User: The target is a host attachment protein from Gammaproteobacteria.

Target sequence: MTILVLVADGAYAKLYTTRSQTGELDLWEECTHSASRLKNAELTADGPGIGQDSSGQGRHSMGHENQAHQHEAQQFAVELAAKLHSSIADDVHKIYLIAPPRFLGRLRDAISPQVQKRVAAEIDHDLVRHSAADIRGHLPQYL

Starting minibinder: QSDEEEEERPSRFLRAFATMADAVFLEYSKQGLSPEEREEVFVLFYTLAKLFASDFDNEEAFVKWFEPRLRRFLRRFLEER

Expert: All structures and binding effects discussed here are computed predictions, and none is measured.

User: What does V43K do in the binder's second helix?

Expert: It gives a predicted gain and becomes the parent, the design to beat. Neither valine nor lysine touches the target steadily. Binder L48 picks up target A82, while binder D55 loses its hydrogen bond to target H85, so the contacts offer no clear explanation.

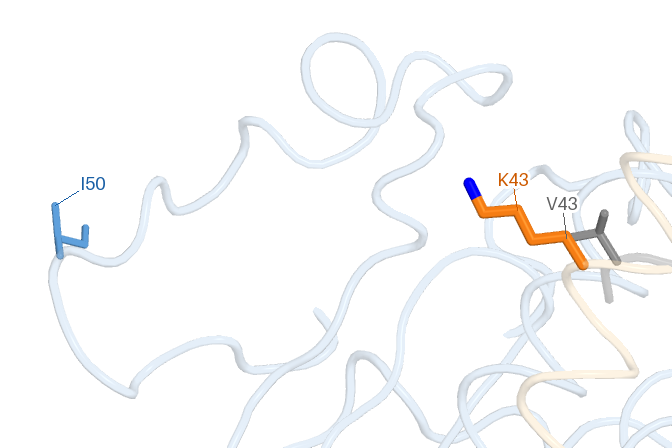
Binder V43K near target I50, with the old side chain gray, the new one orange and target residues blue. Throughout, dashed lines are the polar contacts of just the one model drawn; the text goes by what most predictions agree on, which may be fewer bonds.

User: How about R69E+F77Y, in helix 3?

Expert: That is a far poorer predicted binder. In the parent, R69 hydrogen-bonds to the backbone of target D109, and F77 rests against target H71. The mutant cannot be placed reliably. Glutamate might be repelled by D109, but either mutation could be responsible.

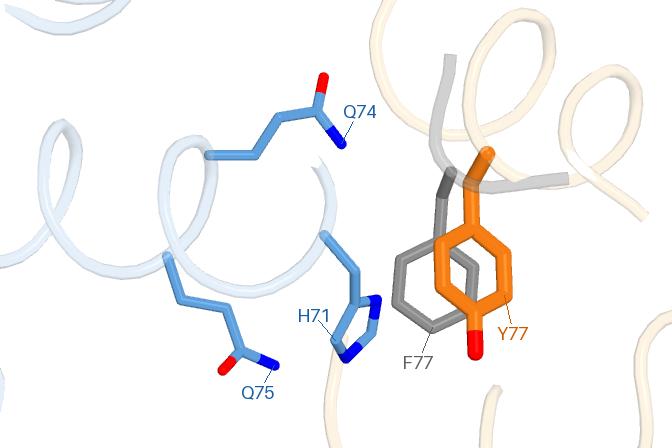
Binder F77Y with target H71, Q74 and Q75.

User: And D55N+R76K, in helices 2 and 3?

Expert: The pair ranks much lower, with no dependable docking. D55 lies against target P113 and Q114, while R76 hydrogen-bonds to target Q74 and forms a salt bridge with D109. Lysine keeps the charge but may not reproduce arginine's spread of hydrogen bonds.

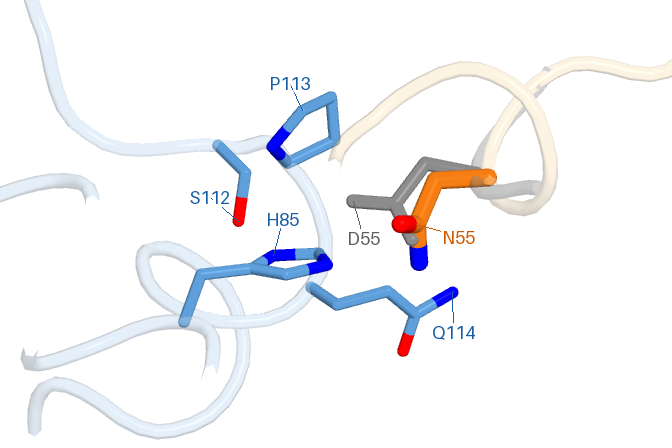
Binder D55N with target H85, S112, P113 and Q114.

User: What happens with L48W, in helix 2?

Expert: It brings a large predicted loss. Leucine fits against target V78 and A82, whereas tryptophan reaches V78, D109 and A110. The binder shifts, losing hydrogen bonds to target Q75 and H85, which suggests the ring is too bulky here.

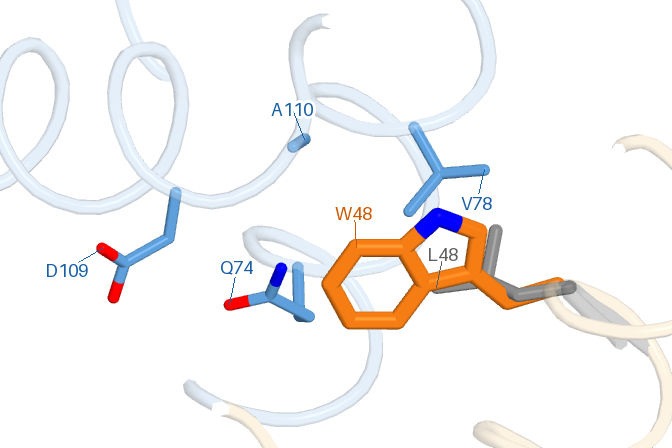
Binder L48W with target Q74, V78, D109 and A110.

User: What about F45W+W65F, in helices 2 and 3?

Expert: This is predicted to improve binding and becomes the parent. W45 reaches target V78 and A110, where phenylalanine had no steady contact. F65 gives up target I111 but keeps S112 and P113, and binder D55 regains its bond to target H85. The added nonpolar contact may help, though neither mutation is tested alone.

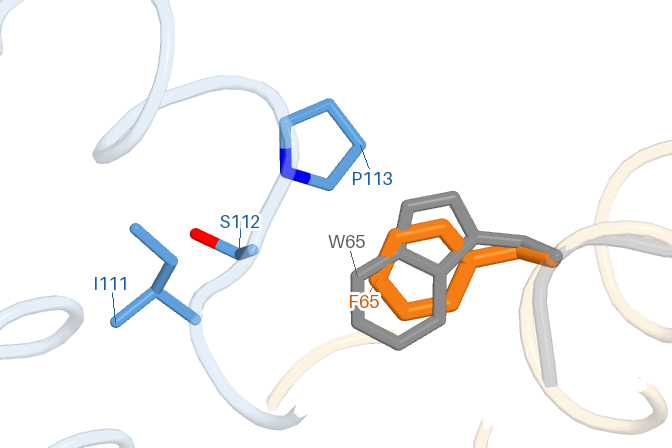
Binder W65F with target I111, S112 and P113.

User: How does D55N fare by itself?

Expert: It ranks lower. Asparagine keeps the hydrogen bond to target H85 and adds a backbone bond with target Q114, so lost contacts are not the explanation. Aspartate's negative charge may matter beside the histidine.

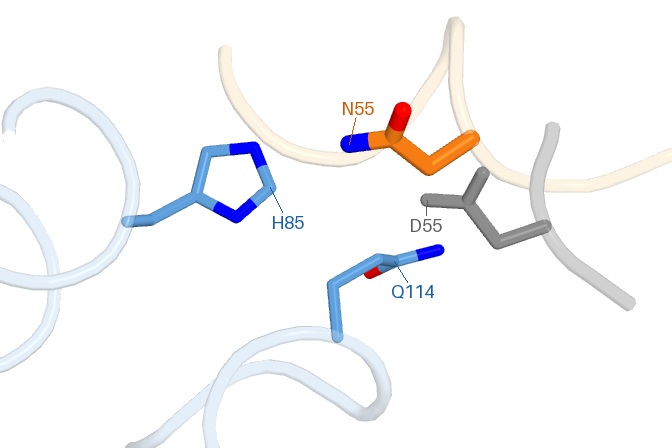
Binder D55N with target H85 and Q114.

User: And E40S+L44R+F52M+F73Y, across helices 2 and 3?

Expert: The predicted loss is large, and the binding arrangement becomes uncertain. In the parent, E40 and L44 engage target Q75, L44 and F73 cover target V78, and F52 nestles against target H85, I111 and S112. Too much changes to single out a cause.

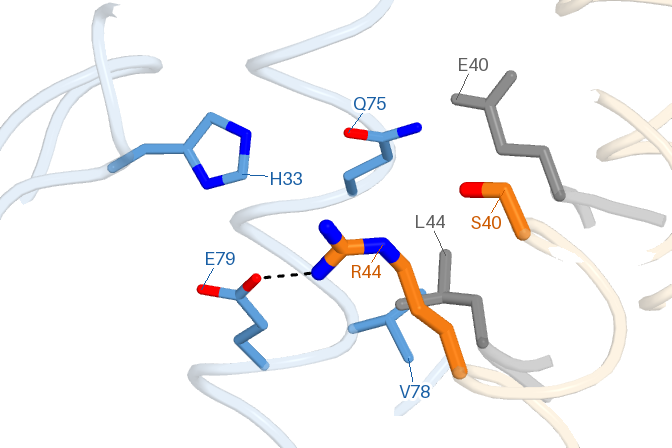
Binder L44R and E40S with target H33, Q75, V78 and E79.

User: What of L48Y+F52W in helix 2, together with E80D+R81E at the C-terminus?

Expert: This mutant ranks far lower. Y48 and W52 hydrogen-bond to the target backbone at A110, but the binder moves, and its L44 and W45 leave target V78. D80 lacks glutamate's salt bridges to target R102 and R106, while position 81 stays peripheral. As with L48W, crowding is a plausible cause.

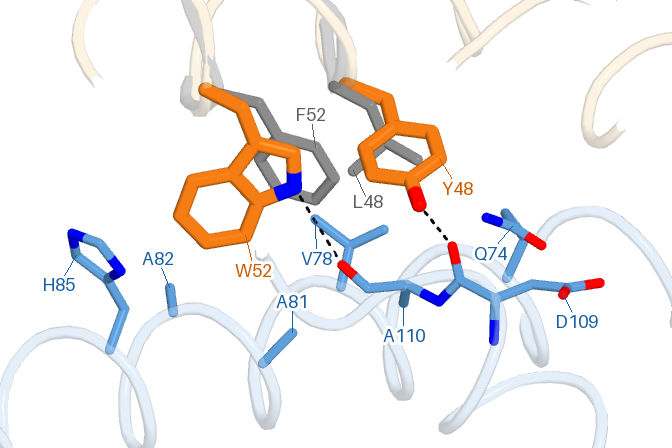
Binder F52W and L48Y with target V78, A82, H85, D109 and A110.

User: How does R72K+F73I compare, in helix 3?

Expert: It ranks about level, so the parent stays. Lysine preserves the salt bridge to target D109. Isoleucine keeps target Q74 but loses V78, suggesting that position 73 need not be aromatic.

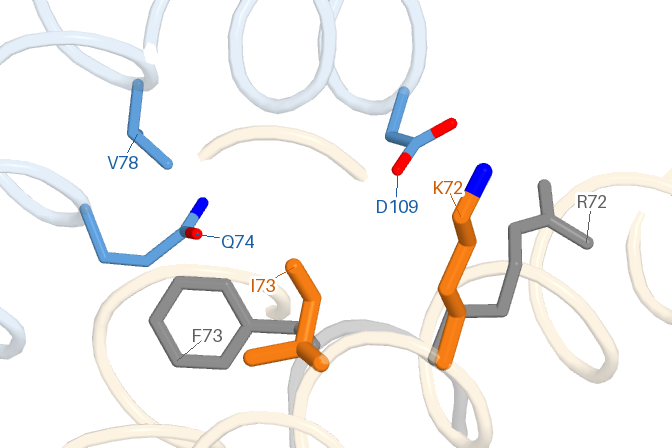
Binder R72K and F73I with target Q74, V78 and D109.

User: What about E40S+F42Y+L44Q+E80D, mostly in helix 2?

Expert: It is a better predicted binder and takes over as parent. Q44 keeps leucine's contacts with target Q75 and V78 while adding hydrogen bonds to Q75's side chain and backbone. S40 still bonds to Q75, D80 retains the salt bridges to target R102 and R106, and position 42 stays off the interface. An amide seems suited to this polar edge, though the credit cannot be divided.

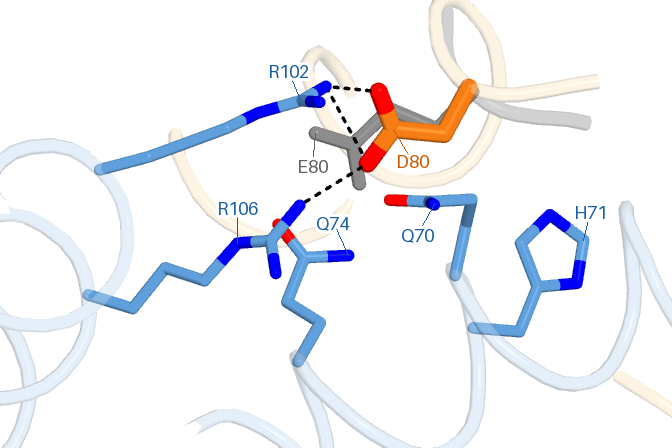
Binder E80D with target Q70, R102 and R106.

User: And D22A, in helix 1?

Expert: Predicted binding is essentially unchanged, and the mutation is not kept. Neither side chain has a lasting contact with the target.

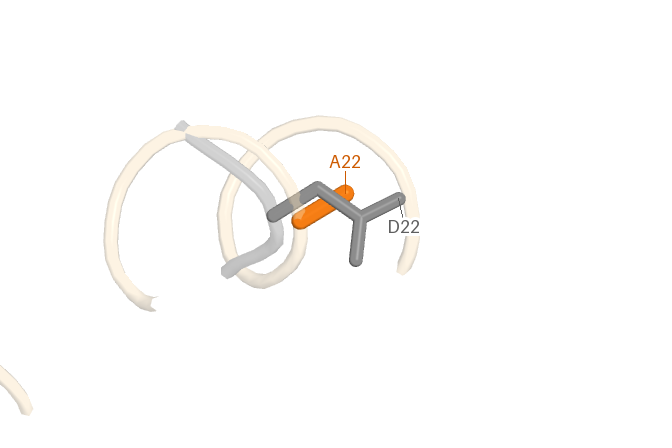
Binder D22A, with no target residue close enough to draw.

User: What comes of Q44L+L48V+R72D+F77Y, in helices 2 and 3?

Expert: It is predicted to impair binding severely, leaving no trustworthy placement. Leucine cannot make Q44's side-chain hydrogen bonds, valine shortens the reach toward target V78 and A82, and F77Y alters the ring against target H71. R72D puts an acid where a base paired with target D109. Any of these could contribute.

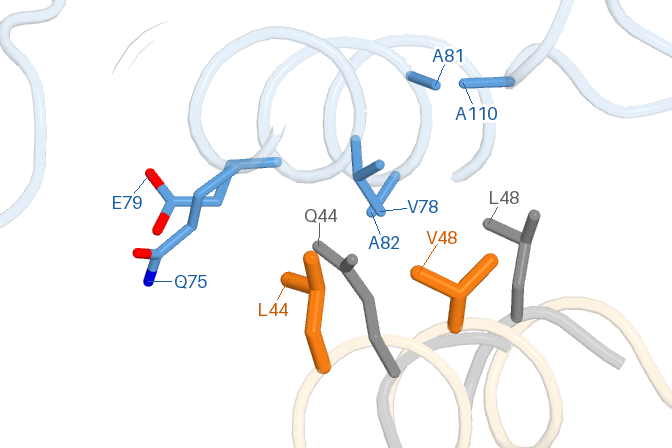
Binder Q44L and L48V with target Q75, V78, A82 and A110.

User: And Y28F+K43A+F65Y+F77L, spread over all three helices?

Expert: This ranks much lower, without a convincing complex. Y28 and K43 make no steady target contact, but F65 lies on target P113, and F77 on target H71 and Q74. Changing those rings is the more direct suspect, although K43A also removes an earlier favorable mutation.

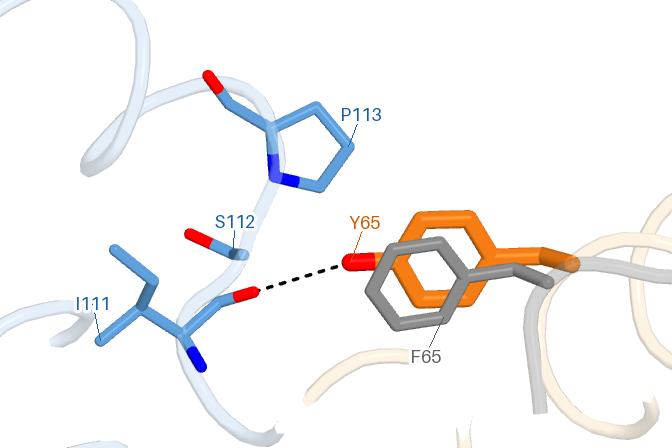
Binder F65Y with target I111, S112 and P113.

User: What does T47F do in helix 2?

Expert: It causes a large predicted loss. Unlike threonine, phenylalanine reaches target V78 and A82. However, binder Q44 loses V78, and both S40 and Q44 lose hydrogen bonding to target Q75. The ring appears to intrude on a patch that is already occupied.

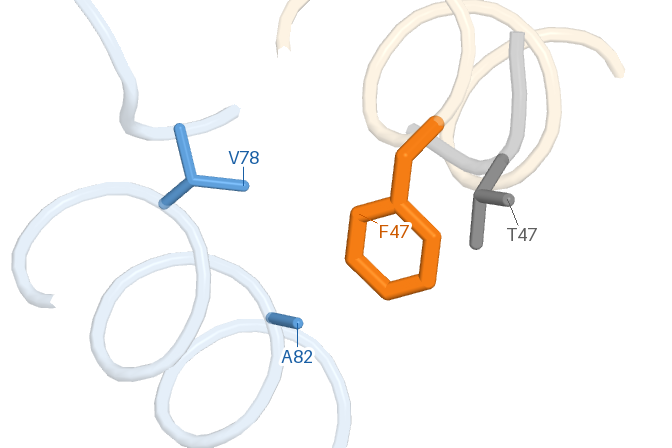
Binder T47F with target V78 and A82.

User: How about E37V+L51M+F56L+F77H, from helix 2 through helix 3?

Expert: The mutant is a much poorer predicted binder, with no clear binding mode. E37 only grazes target H71, but L51 covers target A82, the loop residue F56 meets target P113, and F77 meets target H71 and Q74. Those side chains may need their particular shapes, though none is changed alone.

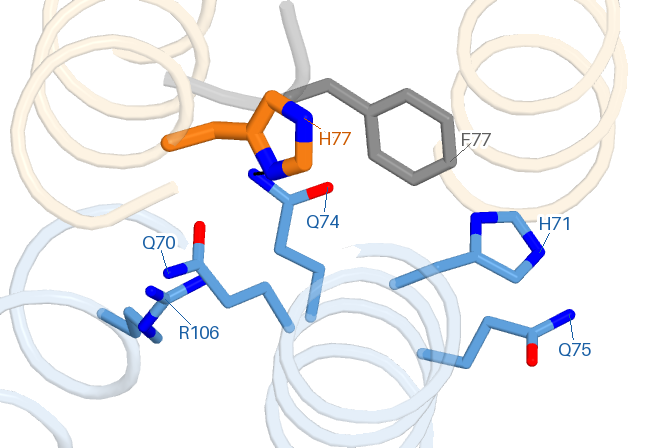
Binder F77H with target Q70, H71 and Q74.

User: And A18N+P35E+S54A+F73E, across the three helices?

Expert: This ranks higher and becomes the parent. E73 gives up target V78, keeps Q74 and forms a salt bridge with R106. Binder S40 now bonds to target H71 and Q74, while S40 and Q44 lose their bonds to target Q75. The new charge pair is an appealing explanation, but the other mutations, though off the interface, could affect the fold.

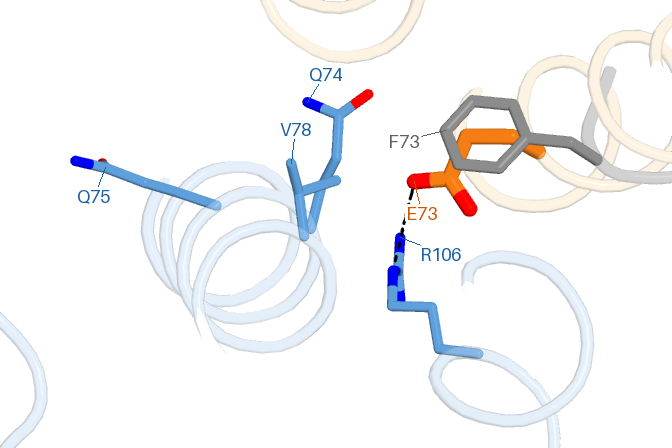
Binder F73E with target Q74, Q75, V78 and R106.

User: What about T19V+R76N, in helices 1 and 3?

Expert: It is predicted to impair binding greatly. Position 19 stays clear of the target. R76, despite the nearby positive charge of target R106, bridges to target D109 and bonds to the G105 backbone. The shorter, neutral asparagine holds neither, making it the likelier cause.

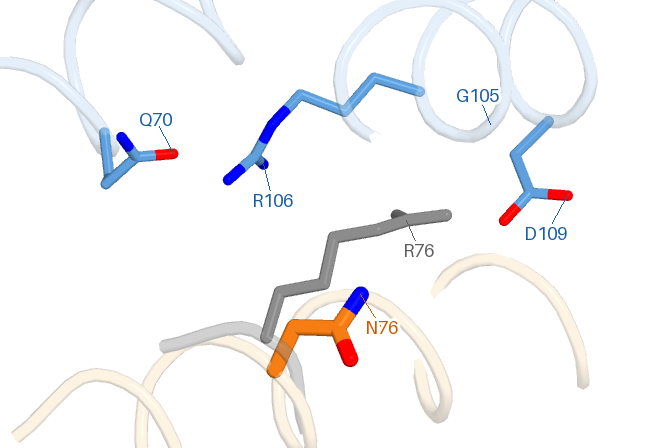
Binder R76N with target Q70, G105, R106 and D109.

User: And F13Y, in helix 1?

Expert: There is no clear predicted change, so the parent remains. Neither ring engages the target, and the only added contact is binder S40 against target H71.

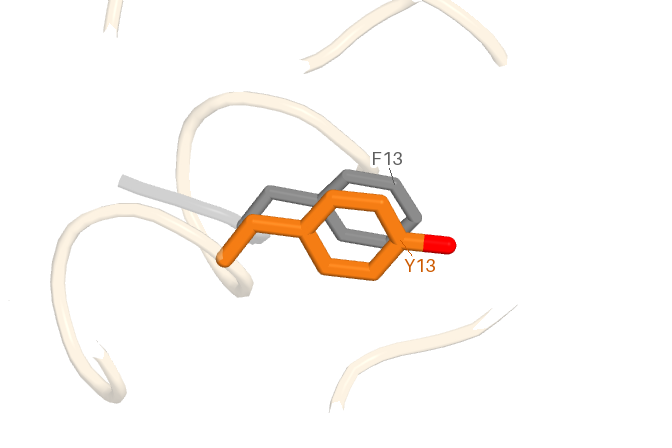
Binder F13Y, with no target residue within drawing range.

User: What happens with Q44R, in helix 2?

Expert: It ranks far lower. Arginine keeps contact with target Q74, Q75 and V78 and hydrogen-bonds to Q75, while binder S40 loses its bond to Q74. That hardly explains so large a drop, though added length or charge may fit poorly.

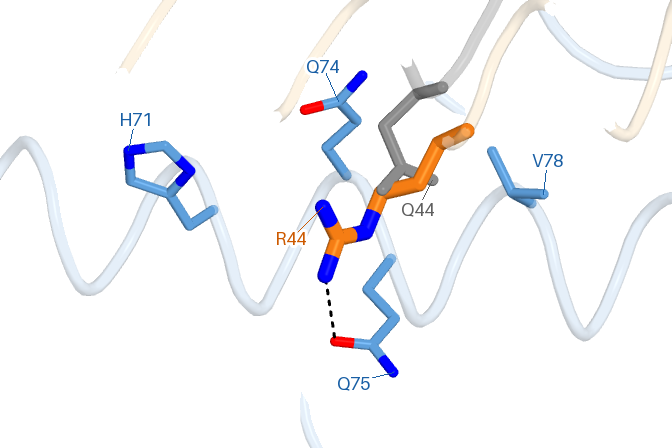
Binder Q44R with target H71, Q74, Q75 and V78.

User: Which design is best overall?

Expert: The parent carrying A18N+P35E+E40S+F42Y+V43K+L44Q+F45W+S54A+W65F+F73E+E80D. It is a far better predicted binder than the start, with a confidently modelled interface.

Final sequence: QSDEEEEERPSRFLRAFNTMADAVFLEYSKQGLSEEERESVYKQWYTLAKLFAADFDNEEAFVKFFEPRLRRELRRFLEDR

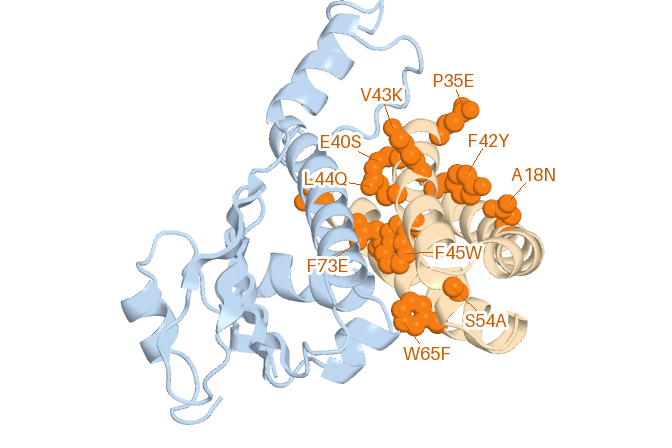
The whole final complex, with the target pale blue, the binder pale orange and side chains that differ from the start as orange spheres.

User: What does this target want from a binder?

Expert: The predictions favor a closely fitted nonpolar center on helix 2: leucines at 48 and 51 against target V78, A110 and A82, with W45 alongside. Phenylalanines at 52, 56 and 65 cover target H85 and I111 through P113, and aspartate is preferred to asparagine at 55. Neutral, polar S40 and Q44 suit the edge around target H71, Q74 and Q75.

On helix 3, the predictions favor R69, R76 and a positive residue at 72 around target D109, with E73 facing target R106 and D80 meeting target Q70. F77 is best retained, although its replacements all come with other mutations.

They disfavor large rings at 47 or 48, arginine at 44, and probably acids facing target D109. Extra contacts can accompany a predicted loss, especially when they displace existing ones.